The target is a UBP-type domain-containing protein: MATCEHVRSLPAQDPAPNTPDGCEECLALGARWVHLRLCLGCGHVGCCDSSPNKHASAHFEKEGHPVARSFEPGEDWRWCFVDELIV

The starting binder is a nanobody (VHH), numbered sequentially along its chain: EVQLVESGGGVVQPGRSLRLSCAASGFPISSGGMHWVRQAPGKGLEWIGNIASRGSTHYNPSLKSLVTISRDDSTNTLYLQMNSLRAEDTAIYYCARLSGIGGRNRFDFNYWGKGTLVTVSS

The predicted pose of the binder on its target:
Amino acid sequence: MATCEHVRSLPAQDPAPNTPDGCEECLALGARWVHLRLCLGCGHVGCCDSSPNKHASAHFEKEGHPVARSFEPGEDWRWCFVDELIV
Amino acid sequence: EVQLVESGGGVVQPGRSLRLSCAASGFPISSGGMHWVRQAPGKGLEWIGNIASRGSTHYNPSLKSLVTISRDDSTNTLYLQMNSLRAEDTAIYYCARLSGIGGRNRFDFNYWGKGTLVTVSS
């Protein structure tokens, strides 16, 4: 697996998910998502890029937190938005 | 329509170098991460490396000294330079693109080329 500087600068523990049951923005809008992503910079839970609203990517564009992980059961991979690879 | 077409494969002798190309159409190659992946006969997929939209490169640590990824934005082409080729580098080589974070694993790329075969044989 590749690494990048953004992953190496993360805290040892993942942040608590802000909205464990779904995408934060989709829940407020009554919208749907496909898969969930947890921002490892702050705990934002957003919907993936296969989702209509793509809230996880929008969160990166707004807040600049570079790394998210899958928030789907049984998945442990992480994504760096800046370097565009799984870390 | 997004399309990726690899070329440059063939039969090469051990110790030689080879440059593979991936011609992209339907999108600017610099608009997202581009990746190289290979599959040796009877084996699973092996990630080689990427070049990010902003130009940074990352490599599989086991291959880092043997490969270089670059791109030419003016021709919309991705490159893989391979040096000191060995028989174990025999594989089908694919270029692949992620347009976002929608998948479930590290090989769940949105778009794949058809692949180009490299055979390293004396």

All structures and binding effects described here are computed predictions, not measurements.

## Design 1: S53Y

Replacing S53 in the binder's CDR2 with tyrosine is predicted to be deleterious. The serine hydrogen-bonds to target E84 through both its backbone and its side chain, whereas the tyrosine version has no reliable pose. A bulky ring probably cannot reproduce that close polar fit. The starting nanobody remains the running best.

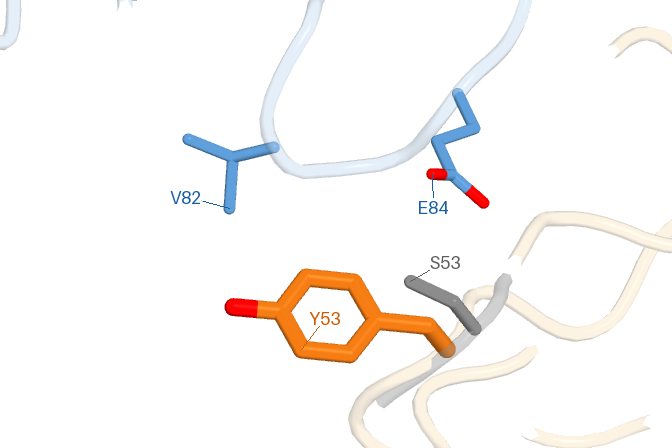
S53Y with target V82 and E84, showing the old side chain in gray, the new one in orange and the target residues in blue. Dashes in these pictures mark polar contacts in a single prediction; the discussion ignores those that don't recur across predictions.

## Design 2: A52L

A52L, also in CDR2, is far inferior by the score. The alanine's methyl group rests against target D83, and with leucine the binder's placement becomes uncertain. A larger, greasy side chain may simply not fit beside this aspartate.

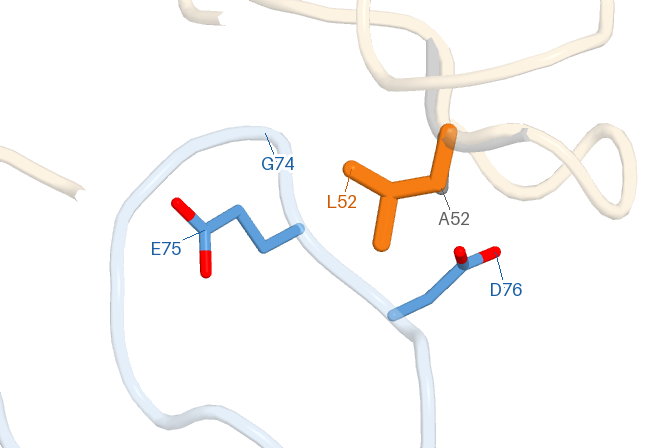
A52L, with the old binder overlaid on the new pose, alongside target G74, E75 and D76.

## Design 3: R54L and N105V

Together, R54L in CDR2 and N105V in CDR3 are predicted to be deleterious. R54 lies against target V82, while N105 only grazes target W77 and I86. No dependable pose emerges for the pair. Removing a positive charge near the target's acidic D83 and E84 could matter, but the effects of the two replacements cannot be separated.

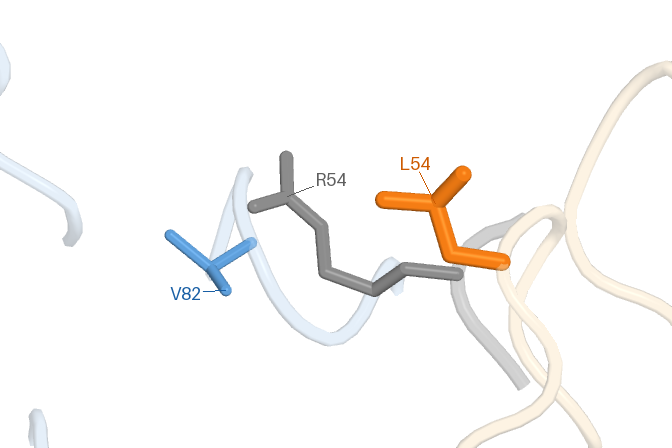
R54L with target V82.

## Design 4: G33Y

The CDR1 replacement G33Y is predicted to be strongly deleterious. G33 makes a backbone hydrogen bond to target E84, and the new complex cannot be modelled with confidence. Having no side chain likely lets glycine bring the loop close to the target in a way that tyrosine obstructs.

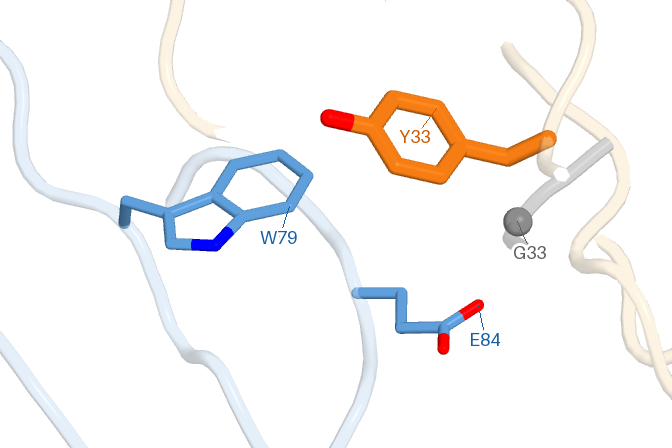
G33Y with target W79 and E84.

## Design 5: G103D

In CDR3, G103D is predicted to be neutral. The glycine's backbone hydrogen bond to target R37 gives way to a salt bridge with the same arginine, plus packing against target H35. This appears to be an even trade, and the replacement is not kept.

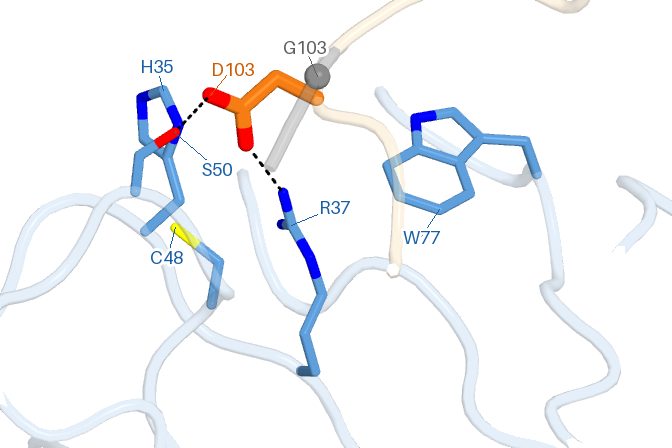
G103D with target H35, R37, C48, S50 and W77.

## Design 6: I101D

I101D, in the same loop, is superior by the score and becomes the running best. The isoleucine sits against target R37, W79 and F81, and its backbone hydrogen-bonds to target D49. Aspartate still touches both aromatic rings, and it adds a salt bridge and a backbone hydrogen bond to R37. It also contacts target C48 and hydrogen-bonds to the backbone of D49.

Pairing with R37 seems to outweigh the cost of bringing a negative charge near D49. Other contacts shift too: binder G103 gains a backbone hydrogen bond to target W77 as binder R104 loses one, and binder N50 loses its bond to the backbone of target E84.

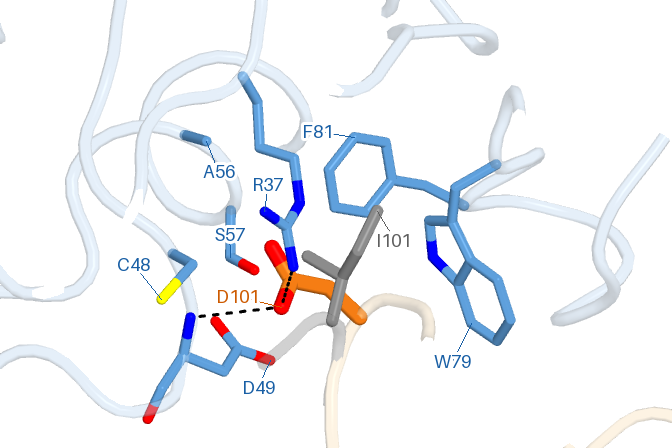
I101D among target residues including R37, C48, D49, W79 and F81.

## Design 7: S99R

Adding S99R in CDR3 leaves the design level with the running best by the score. Neither serine nor arginine makes a lasting contact with the target, so the new charge apparently finds no partner. S99 stays.

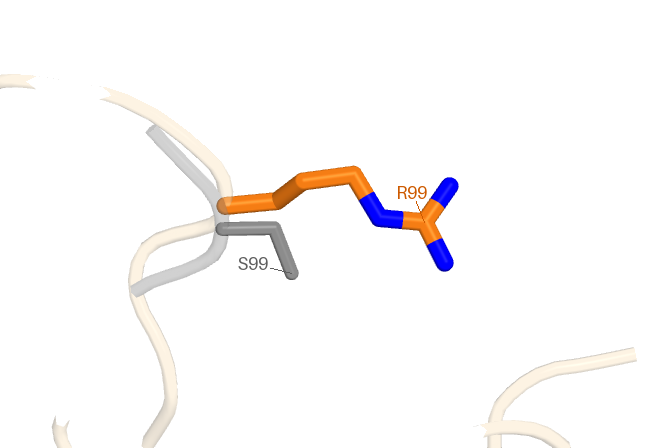
S99R, with no target residue near enough to be drawn.

## Design 8: G103S

The prediction for G103S is neutral, and it is not carried forward. In the running best, the backbone of G103 hydrogen-bonds to target W77, while serine only brushes W77 and I86. In possible compensation, binder G102 gains a backbone hydrogen bond to target R37 and binder R104 settles against target E75.

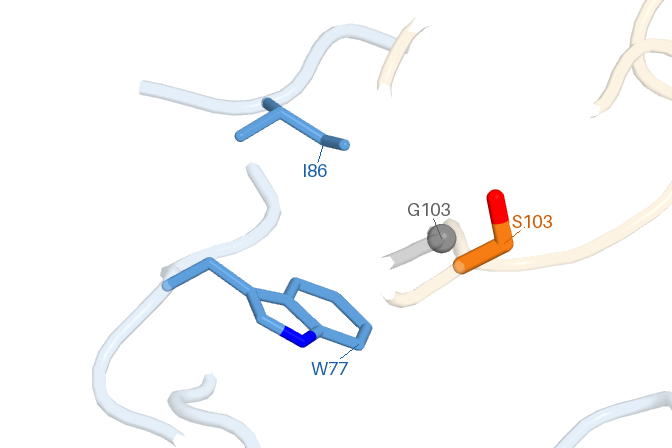
G103S with target W77 and I86.

## Design 9: H58Y

Back in CDR2, H58Y is inferior by the score. The histidine touches target C4, D83 and L85 and hydrogen-bonds to D83. The tyrosine design yields no trustworthy pose, so the explanation is tentative: the smaller ring may place its hydrogen-bonding group where tyrosine cannot.

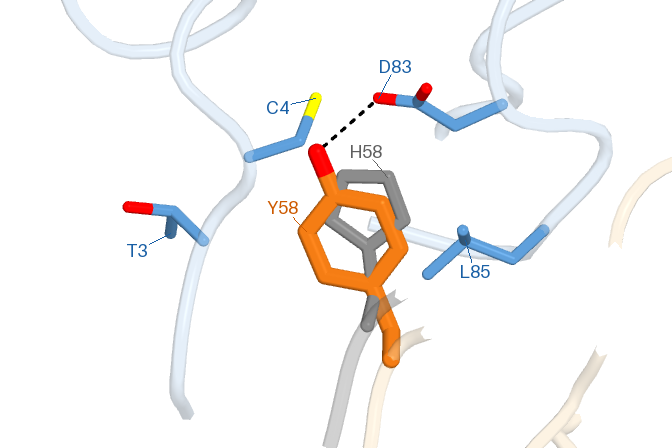
H58Y with target T3, C4, D83 and L85.

## Design 10: A52N

A52N is predicted to be deleterious. Where alanine fits against target D83, asparagine leaves the binding arrangement unresolved. A polar and a nonpolar replacement have now both lost to alanine, which suggests that size is the constraint here.

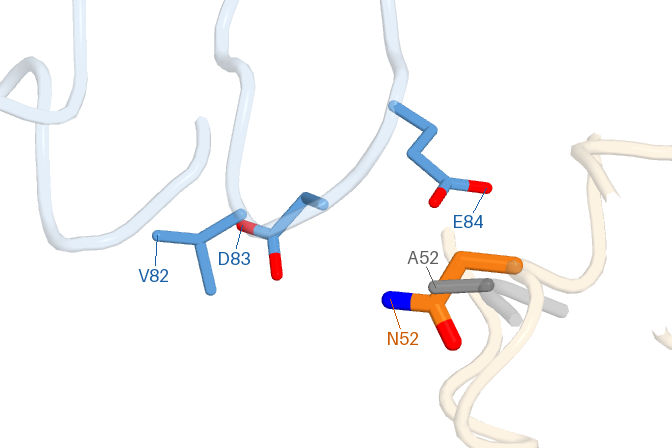
A52N with target V82, D83 and E84.

## Design 11: G32Y

With G32Y in CDR1, the design is inferior by the score. Both residues make only glancing contact with target E84, so the local contacts do not explain the result. Binder G103 does lose its backbone hydrogen bond to target W77, which may point to an indirect effect on CDR3.

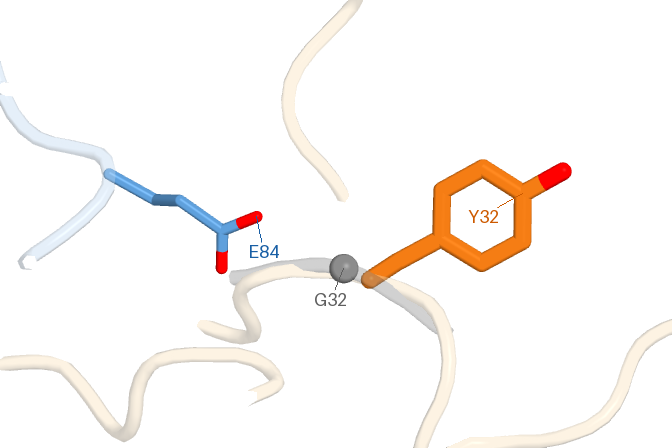
G32Y with target E84.

## Design 12: Y59D

Y59D in CDR2 is predicted to be neutral. Neither side chain engages the target consistently, which probably explains why such a large chemical change is tolerated. The running best still carries only I101D.

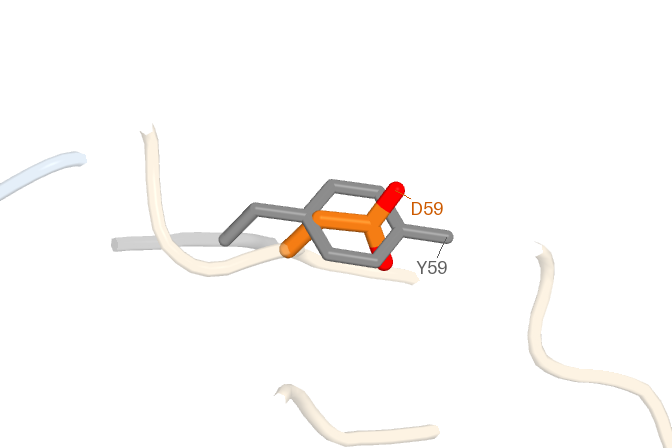
Y59D, with no target residue within drawing range.

## Design 13: N105G

The CDR3 replacement N105G is predicted to be beneficial and joins I101D in the running best. The position itself hardly meets the target: asparagine skims I86, and glycine skims W77 and I86.

The clearer changes lie elsewhere. Binder N50 recovers its hydrogen bond to the backbone of target E84, binder R104 leans on target H35, and binder G103 switches its backbone hydrogen bond from target W77 to R37. Glycine's backbone freedom may let the loop seat itself more comfortably.

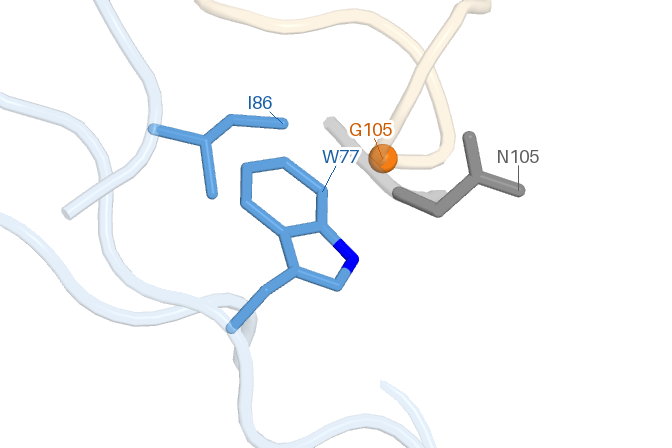
N105G with target W77 and I86.

## Design 14: D101F

By the score, D101F is inferior, so the aspartate stays. Phenylalanine spreads across target R37, A68, W77, W79 and F81 and keeps backbone hydrogen bonding to target D49, while binder G102 gains a backbone bond to target S50. The salt bridge to R37, however, is gone. Since aspartate outranks both isoleucine and phenylalanine, charge pairing appears to be worth more here than hydrophobic packing, despite the aromatic surroundings.

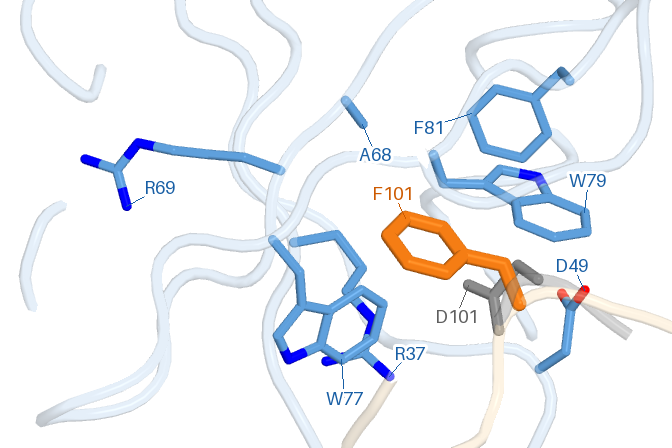
D101F among target residues including R37, D49, A68, W77, W79 and F81.

## Design 15: N50L and G103F

Combining N50L in CDR2 with G103F in CDR3 is predicted to be strongly deleterious. N50 hydrogen-bonds to the backbone of target D83 and E84, whereas leucine merely rests on target L85. G103 likewise trades its backbone hydrogen bond to target R37 for a phenylalanine contact with target I86. Both replacements swap directional polar bonds for nonpolar contact, which is a plausible cause, though neither can be blamed alone.

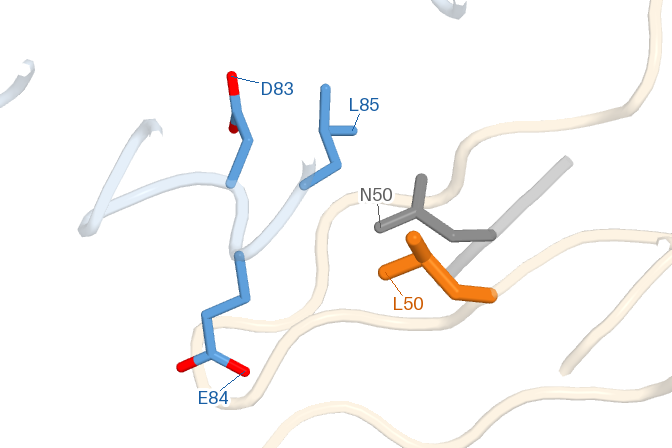
N50L with target D83, E84 and L85.

## Design 16: L98D and R106P

L98D and R106P, both in CDR3, give a design that is far superior by the score, and both are kept. Aspartate at 98 lies against target W79, as leucine does. At 106, arginine's contact with target M1 gives way to proline packing against target W77. Binder G100 gains a backbone hydrogen bond to W79, while binder D101 gives up its packing with target C48 and W79 and the bond from its own backbone to target D49.

Proline may stiffen the loop while offering its ring to the tryptophan. Still, the contacts do not fully explain so large a gain, and the credit belongs to the pair.

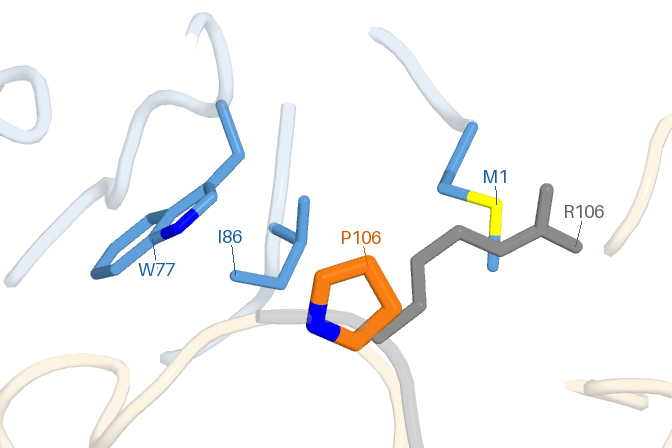
R106P with target M1, W77 and I86.

## What the predictions favor

The overall best carries L98D, I101D, N105G and R106P. It is far superior to the starting nanobody by the score, and its interface is predicted with confidence.

Its sequence is: EVQLVESGGGVVQPGRSLRLSCAASGFPISSGGMHWVRQAPGKGLEWIGNIASRGSTHYNPSLKSLVTISRDDSTNTLYLQMNSLRAEDTAIYYCARDSGDGGRGPFDFNYWGKGTLVTVSS

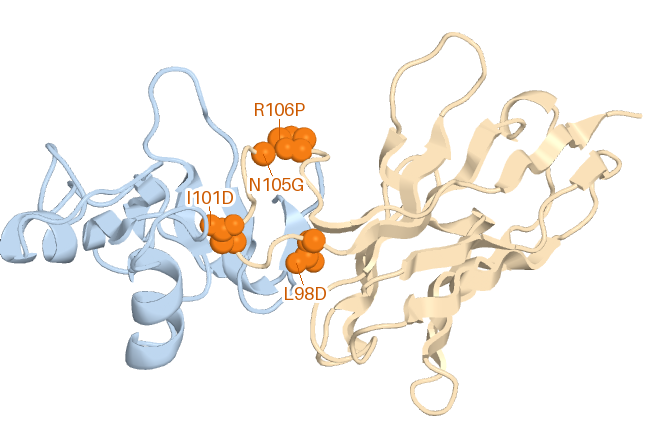
The whole final complex, with the target in pale blue, the binder in pale orange and the side chains that differ from the start as orange spheres.

Around target V82 to L85, the predictions favor keeping the binder's close, largely polar fit. That means small residues at G33 and A52, and hydrogen-bonding side chains at H35, N50, S53 and S56 to meet target D83 and E84. Binder R54 pairs with D83, while binder W47 and H58 cover target L85.

In CDR3, they favor an aspartate at 101 facing target R37, with binder R104 retained opposite target E75. Glycine is preferred at 105, and D98 with P106 is favored as a combination against target W79 and W77. Position 103 tolerates serine or aspartate without gain, and the replacements tried at the non-contacting positions 59 and 99 make little difference.

The predictions argue against larger side chains at binder positions 32, 33, 52, 53 and 58, against a hydrophobic residue at 101, and against the hydrophobic pairs R54L with N105V and N50L with G103F. For this target, they favor preserving CDR1 and CDR2 while tuning the charge and backbone shape of CDR3.